# Editing a nanobody against the ribonuclease P protein

Target, the ribonuclease P protein component from Acidaminococcus: MPRKNTYTQAHRVKAHEDFQKIHDKGQSVVDGYGVFYFLPSPHDHSQLGTAVGKKLGNAVLRNKIKRRMRETFRQHQYRLKKPVSIVWVARRRLAHAPFAMYETVFLRLAKKAGLL

Starting design, a 119-residue nanobody: QVQLVESGGGLVQAGGTLKLSCAASGSTSSILDMAWYRQAPGKQRELVASIFLFGYTNYADSVKGRFTISKDNAENTLYLRMNSLKPEDTAVYYCKAQTALGTRSVRYWGQGTQVTVSS

The two are predicted to dock like this:
Amino acid sequence: MPRKNTYTQAHRVKAHEDFQKIHDKGQSVVDGYGVFYFLPSPHDHSQLGTAVGKKLGNAVLRNKIKRRMRETFRQHQYRLKKPVSIVWVARRRLAHAPFAMYETVFLRLAKKAGLL
Amino acid sequence: QVQLVESGGGLVQAGGTLKLSCAASGSTSSILDMAWYRQAPGKQRELVASIFLFGYTNYADSVKGRFTISKDNAENTLYLRMNSLKPEDTAVYYCKAQTALGTRSVRYWGQGTQVTVSS
């Protein structure tokens, strides 16, 4: 039986100041598909903020990309060895990628960041 | 190495407009994002606005709707258009560039440009 994953509103980076703290004081890793900015979580759980720039597409496409990023985080956050707050910035290549690629990108960036 | 030079500051009346520029030179291809910060007398330096590789932008609540960050990638120049300026916007404005080296972030700062908003 696959492990059931849980994602709630508390798992989202929603507050403007939290986004700023991660950007200002966090570390970053990059590959061809995206960038992670990350910082230890102030909570007992990990959080995700999604960043999809206007140059990647219209609002419909950008919201689709964000939904896929959030779903990927929900499915795989249990793999993170400690609570972290992540801002995931989409690069153009991710906008054109199939959903299955989101898992590969998430795990590859997390490994580069030392989070697994 | 990245060098950053700000310009466009000055004295302006409340309600006025200024456009700040930050010219980036050197190893600019390694830049992941750029941002404007400001520091008012007696206060800590604070993030004003940031712009990421493909146009994602983030703004401080105090400037949303009034300030616009943009970047000309061909000229490697970051801009901050500041509308509806208020006396509380008075500060030295700094340009920052952030690059990645593995899991480290390397940050470069400009020397700053003074913005003074009079009532």
């Amino acid at each position: 039986m696959p492990r059931k994953n849980t994602y709630t509103q508390a798992h989202r980076v929603k507050a403007h100041e939290d986004f700023q703290k991660i950007h200002d004081k966090g570390q970053s890793v990059v590959d061809g598909y995206g960038v992670f900015y990350f910082l230890p979580s102030p909570h007992d759980h990990s959080q995700l903020g999604t960043a999809v720039g206007k140059k990647l597409g219209n609002a419909v496409l950008r919201n689709k990309i964000k939904r896929r990023m959030r779903e990927t985080f929900r499915q795989h956050q249990y793999r993170l060895k400690k609570p972290v707050s992540i801002v995931w910035v989409a690069r153009r290549r991710l906008a054109h990628a199939p959903f299955a690629m989101y898992e590969t990108v998430f795990l590859r960036l997390a490994k580069k960041a030392g989070l697994l | 190495q990245v060098q950053l030079v700000e310009s466009g500051g000055g004295l302006v009346q409340a309600g006025g407009t200024l456009k700040l520029s930050c010219a980036a030179s050197g190893s600019t291809s390694s830049i992941l994002d750029m941002a404007w910060y400001r520091q008012a007398p007696g206060k800590q330096r604070e993030l004003v606005a940031s712009i990421f590789l493909f146009g994602y932008t983030n703004y401080a609540d105090s400037v949303k709707g009034r300030f616009t960050i943009s970047k000309d990638n061909a000229e490697n120049t970051l801009y901050l258009r500041m509308n509806s300026l208020k006396p509380e916007d008075t500060a030295v404005y700094y340009c920052k560039a952030q690059t990645a080296l593995g899991t480290r972030s390397v940050r470069y700062w400009g020397q700053g440009t003074q913005v003074t908003v009079s009532s």

The site spans a helix bearing the target's His16, Phe19 and His23, strands bearing Ser28, Tyr37 and Val89, and a basic patch around Lys55, Arg91 and Arg92. Numbering is sequential along each chain and follows no antibody scheme. Every structure and binding effect here comes from computation, not measurement. Each mutant is made from, and compared with, the best design so far: the incumbent.

## CDR2 and its neighbouring loops

The first mutant changes leucine 53 to proline and arginine 104 to glutamine, for a large predicted gain. Leu53 rests against target Arg91, whereas proline meets target Val89; position 104 only grazes target Ser28 either way. Nearby, the binder's Phe54 gains a backbone hydrogen bond with target Lys54, and its Leu47 and Asn58 make new contacts with the helix. CDR2 may be better seated, though neither edit is tested alone. Both carry forward.

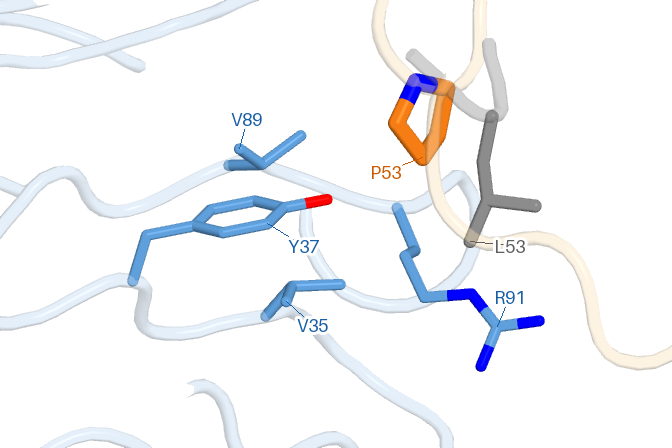
Leucine 53 to proline near target Val89 and Arg91, with the old side chain gray, the new one orange and target residues blue. Only one of the repeated predictions is pictured each time, with dashes for its possible hydrogen bonds; the description keeps to bonds found in a majority of the models.

Proline 53 to lysine with alanine 100 to methionine is predicted to impair binding severely. No reliable complex emerges, so the incumbent stays. Pro53 touches target Val89, while Ala100 only brushes target Ser28. A positive charge near target Arg91 could be unwelcome, but methionine's bulk may also matter.

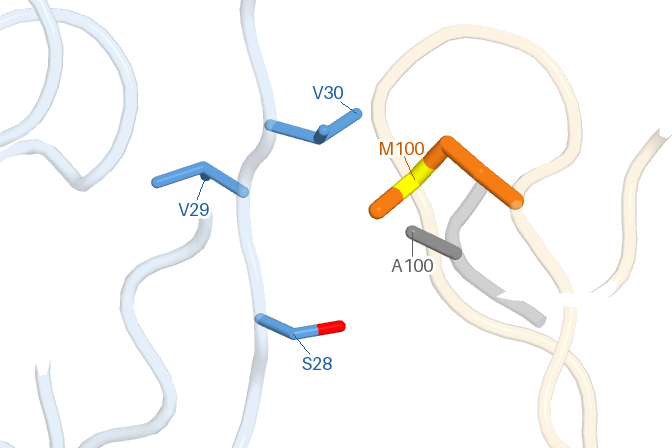
Alanine 100 to methionine beside target Ser28, Val29 and Val30.

Tyrosine 56 to arginine with arginine 107 to isoleucine brings a large predicted loss. The binding mode becomes uncertain, and the pair is dropped. Tyr56 lies against target Phe19, Ala51 and Val52, a nonpolar surface ill suited to a charge. Arg107 hydrogen-bonds to the backbone of target His23, Asp24 and Gly26, which an isoleucine side chain cannot do.

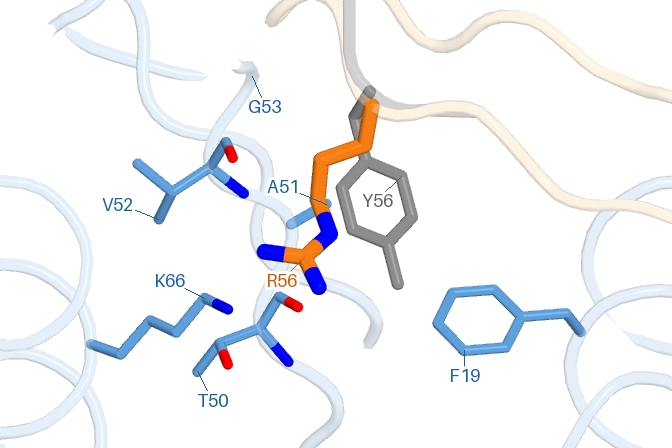
Tyrosine 56 to arginine, laid onto the earlier design's pose, near target Phe19, Ala51 and Val52.

Phenylalanine 52 to threonine, on its own, is predicted to impair binding sharply. The ring contacts target His23, Tyr37 and Val89; with threonine, the nanobody cannot be placed with confidence. A short polar side chain probably leaves this space underfilled. Phe52 stays.

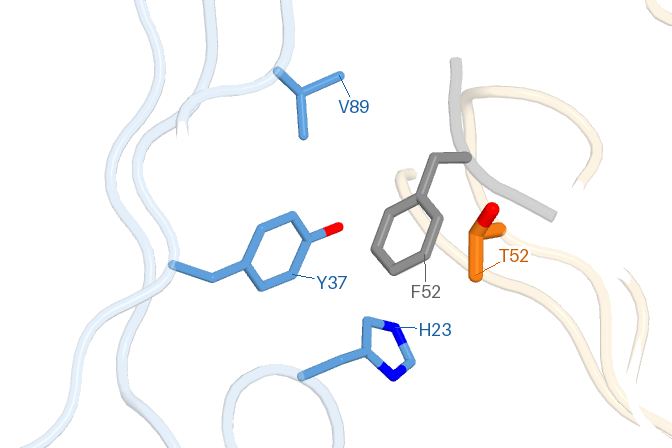
Phenylalanine 52 to threonine among target His23, Tyr37 and Val89.

A large predicted loss follows leucine 32 to histidine with arginine 107 to serine. The model finds no dependable pose, and neither edit is kept. Histidine is a more polar partner than leucine for target Val30, and serine is probably too short for Arg107's hydrogen bonds. Both mutants lacking Arg107 fare poorly, but each carries a second edit.

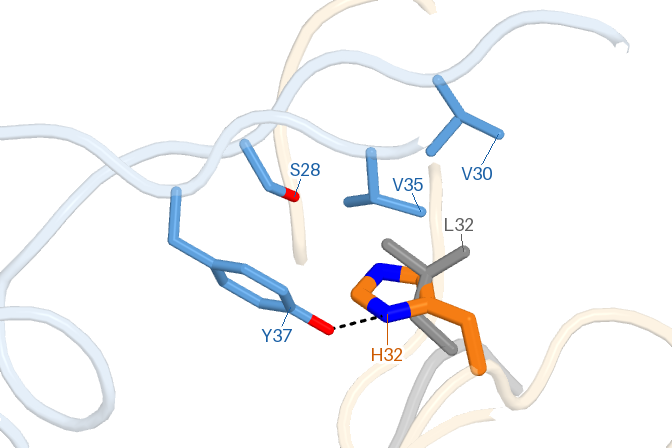
Leucine 32 to histidine near target Val30, Val35 and Tyr37.

Proline 53 to isoleucine with tyrosine 59 to methionine also gives a large predicted loss, and is discarded. Pro53 contacts target Val89, and Tyr59 makes a backbone-mediated hydrogen bond with target His16. Without a trustworthy structure for the mutant, the contacts cannot show which edit is responsible.

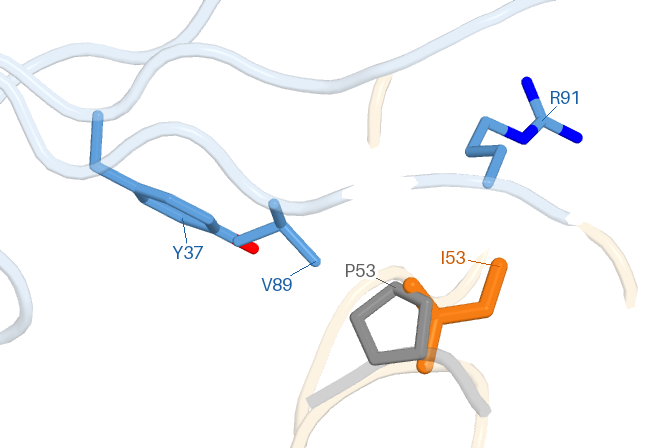
Proline 53 to isoleucine near target Tyr37, Val89 and Arg91.

## Around the target's Phe19 and His23

Tyrosine 56 to phenylalanine leaves predicted binding essentially unchanged. Both rings touch target Phe19, Ala51 and Val52, so the hydroxyl appears dispensable. Elsewhere, the binder's Ser50 gains contact with target His23, while its Thr103 loses a backbone bond with target Ser28. The incumbent keeps tyrosine.

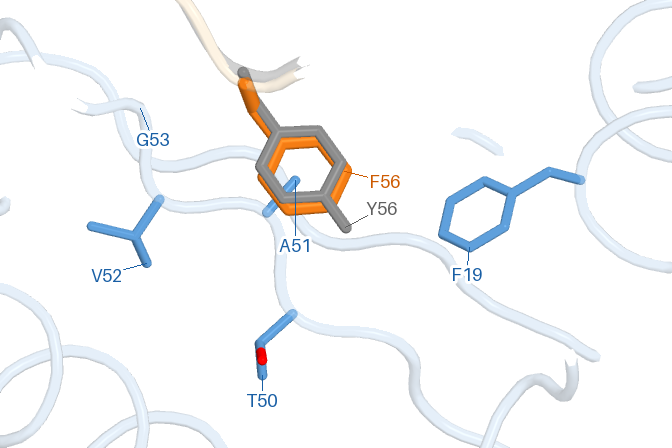
Tyrosine 56 to phenylalanine beside target Phe19, Ala51 and Val52.

Asparagine 58 to histidine is predicted to improve binding. Both side chains hydrogen-bond to target His16 and touch target Phe19, but histidine also lies against His16, suggesting that a polar ring suits this aromatic pair. The binder's Ser50 now hydrogen-bonds to target His23, although Asp33 loses its packing there and Tyr59 its bond with target His16. This mutant becomes the incumbent.

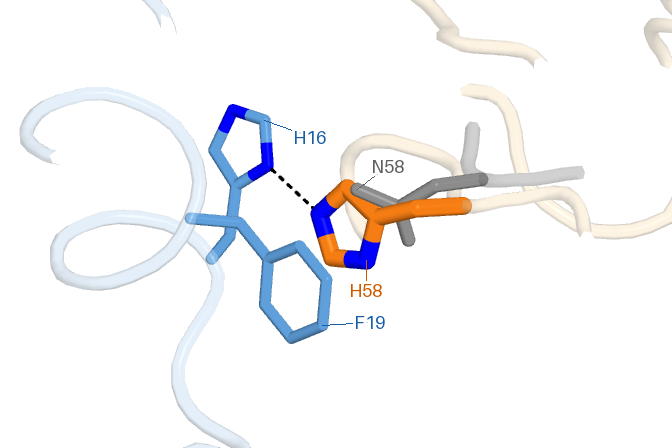
Asparagine 58 to histidine beside target His16 and Phe19.

Methionine 34 to isoleucine with glycine 102 to proline yields a predicted loss. Position 34 has no lasting target contact in either form, and proline gives up glycine's faint contact with target Ser28 and Val29. The contacts explain little; altered internal packing or loop shape may be responsible. Neither edit is retained.

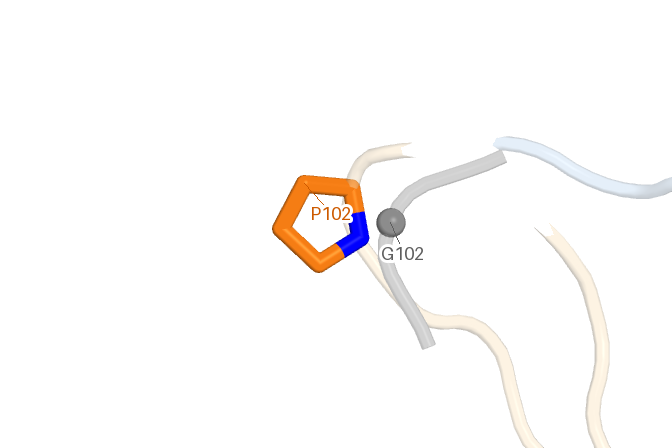
Glycine 102 to proline, with no target residue close enough to be drawn.

With phenylalanine 52 to isoleucine, the predicted loss is large. Isoleucine still touches target His23 and Val89 but misses Phe19, which the ring reaches in the incumbent. The binder's Leu47 and Ser50 also lose hydrogen bonds to the helix. Taken with the threonine result, this suggests that the position needs a broad ring, and that hydrophobicity alone is insufficient. Phe52 remains.

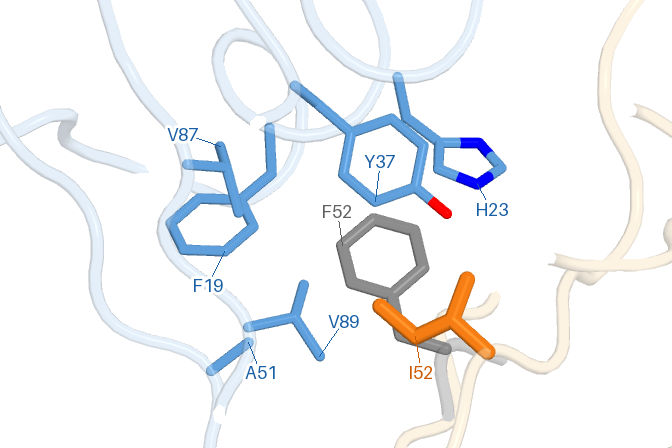
Phenylalanine 52 to isoleucine among target Phe19, His23, Tyr37 and Val89.

## Facing the target's Tyr37

Aspartate 33 to serine with phenylalanine 54 to leucine is predicted to impair binding. Asp33 touches and hydrogen-bonds to target Tyr37, which serine scarcely reaches. Leu54 preserves phenylalanine's backbone bonds and its contacts with target Leu56, Arg91 and Arg92, while the binder's Phe52 slips off target Phe19. Serine is the likelier cause, though untested alone. The pair is dropped.

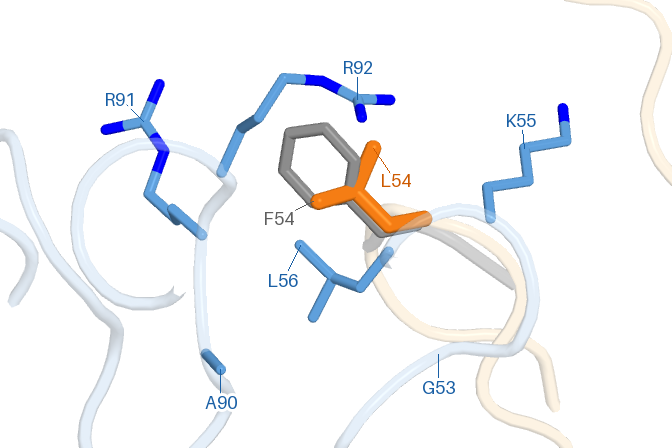
Phenylalanine 54 to leucine near target Lys55, Leu56, Arg91 and Arg92.

A predicted loss also comes from aspartate 33 to methionine with glycine 55 to asparagine. Methionine lies against target His23 and Tyr37 but lacks aspartate's hydrogen bond. Asn55 reaches target Lys55, where glycine only skims the preceding residues, and the binder's Phe52 again leaves target Phe19. The added packing apparently does not compensate, and the incumbent stands.

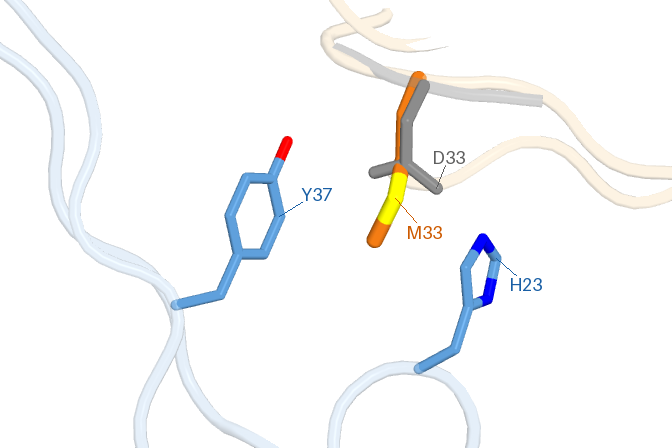
Aspartate 33 to methionine beside target His23 and Tyr37.

Aspartate 33 to threonine with histidine 58 to asparagine is predicted to impair binding greatly. Threonine keeps the hydrogen bond to target Tyr37, with its packing shifted to target His23, so that bond alone does not protect the mutant. Asn58 surrenders the ring contact with target His16. Undoing the earlier gain probably contributes, as may removing aspartate's charge. Both edits are rejected.

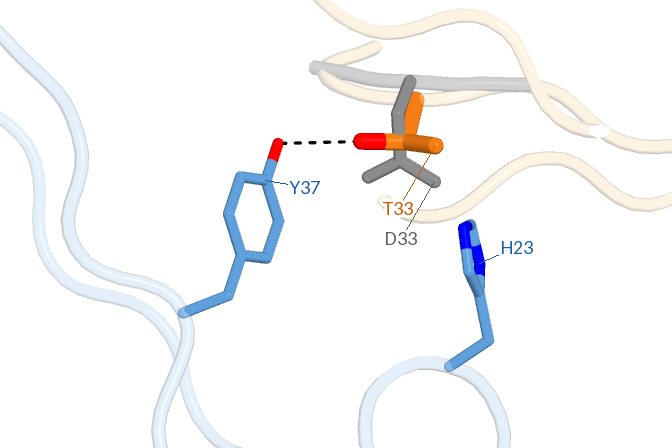
Aspartate 33 to threonine beside target His23 and Tyr37.

## CDR2 between the helix and the basic patch

Phenylalanine 54 to glutamate with glutamine 98 to glycine produces a predicted gain. Glutamate retains the backbone bonds with target Lys54 and Lys55 and the contacts with Leu56, Arg91 and Arg92. It adds a salt bridge to target Arg92 and a hydrogen bond to that residue's backbone. Gly98 gives up only glancing contacts, while the binder's Leu47 gains target Phe19 and His23. Charge pairing is a plausible explanation, but the edits are not separated. Both carry forward.

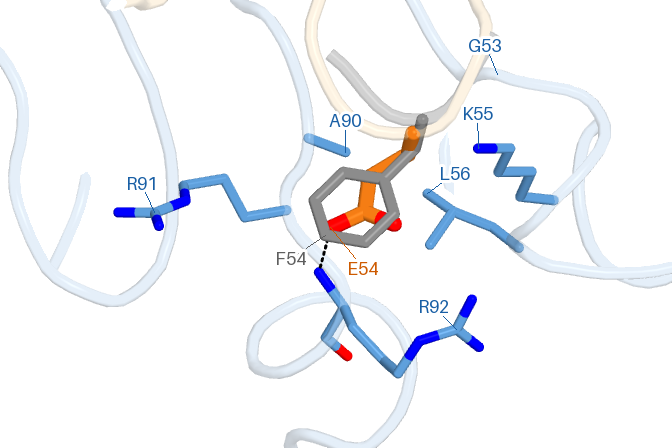
Phenylalanine 54 to glutamate near target Lys55, Leu56, Arg91 and Arg92.

Serine 50 to asparagine is predicted to impair binding. Asparagine keeps serine's hydrogen bond to target His23 but no longer packs against it. The binder's Leu47 loses its contact with target Phe19 and its backbone-mediated bonds with His16 and Gln20. The larger side chain may nudge the framework off the helix, so serine stays.

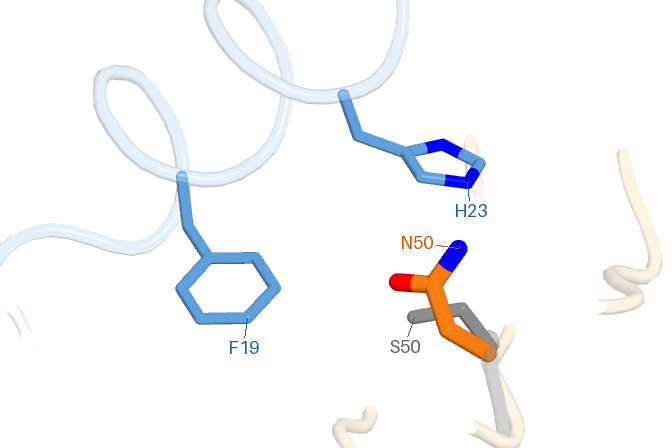
Serine 50 to asparagine beside target Phe19 and His23.

Proline 53 to isoleucine, this time alone, gives a predicted gain and is kept. Contact moves from target Val89 to Arg91, and the binder's Thr103 gains a backbone bond with target Ser28 and packing against Val29 and Ala113. The earlier loss with isoleucine may therefore reflect the accompanying Met59, or the different incumbent at that stage.

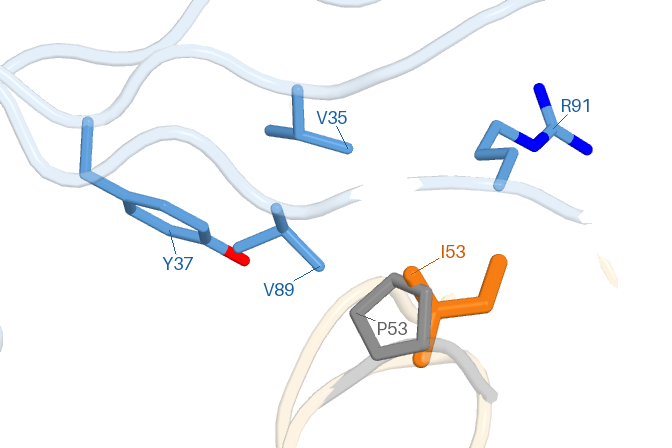
Proline 53 to isoleucine near target Tyr37, Val89 and Arg91.

## The interface as a whole

That mutant is the best overall, with a confidently modelled interface and a large predicted gain over the start. It carries Ile53, Glu54, His58, Gly98 and Gln104.

Final design: QVQLVESGGGLVQAGGTLKLSCAASGSTSSILDMAWYRQAPGKQRELVASIFIEGYTHYADSVKGRFTISKDNAENTLYLRMNSLKPEDTAVYYCKAGTALGTQSVRYWGQGTQVTVSS

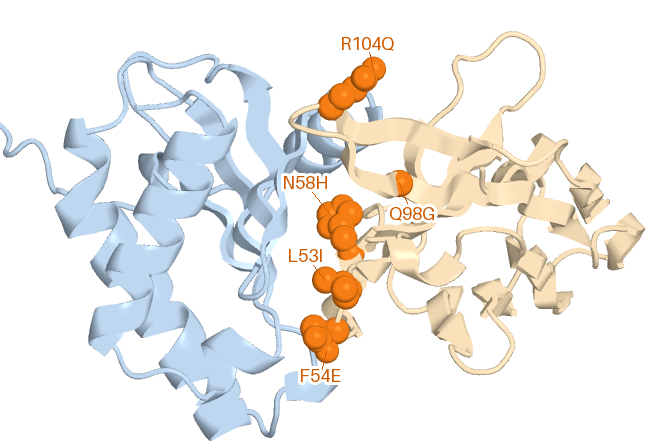
The final complex, with the target pale blue, the binder pale orange and side chains that differ from the start as orange spheres.

The predictions favor a binder that covers the target's helix and adjoining strands with rings: phenylalanine at 52, tyrosine or phenylalanine at 56, and histidine at 58. Beside target His23, they favor a small serine at 50, with Leu47 lying along the helix. At the basic patch, they prefer isoleucine at 53 and, on the evidence of a paired edit, glutamate at 54 facing target Arg92.

Leu32 against target Val30, Asp33 against target Tyr37 and Arg107 against the backbone around target Asp24 look worth preserving, although each is replaced only in paired edits. The clearest predicted penalties come from removing the ring at 52 or enlarging 50 to asparagine. More tentatively, the predictions disfavor a positive charge at 53 or 56.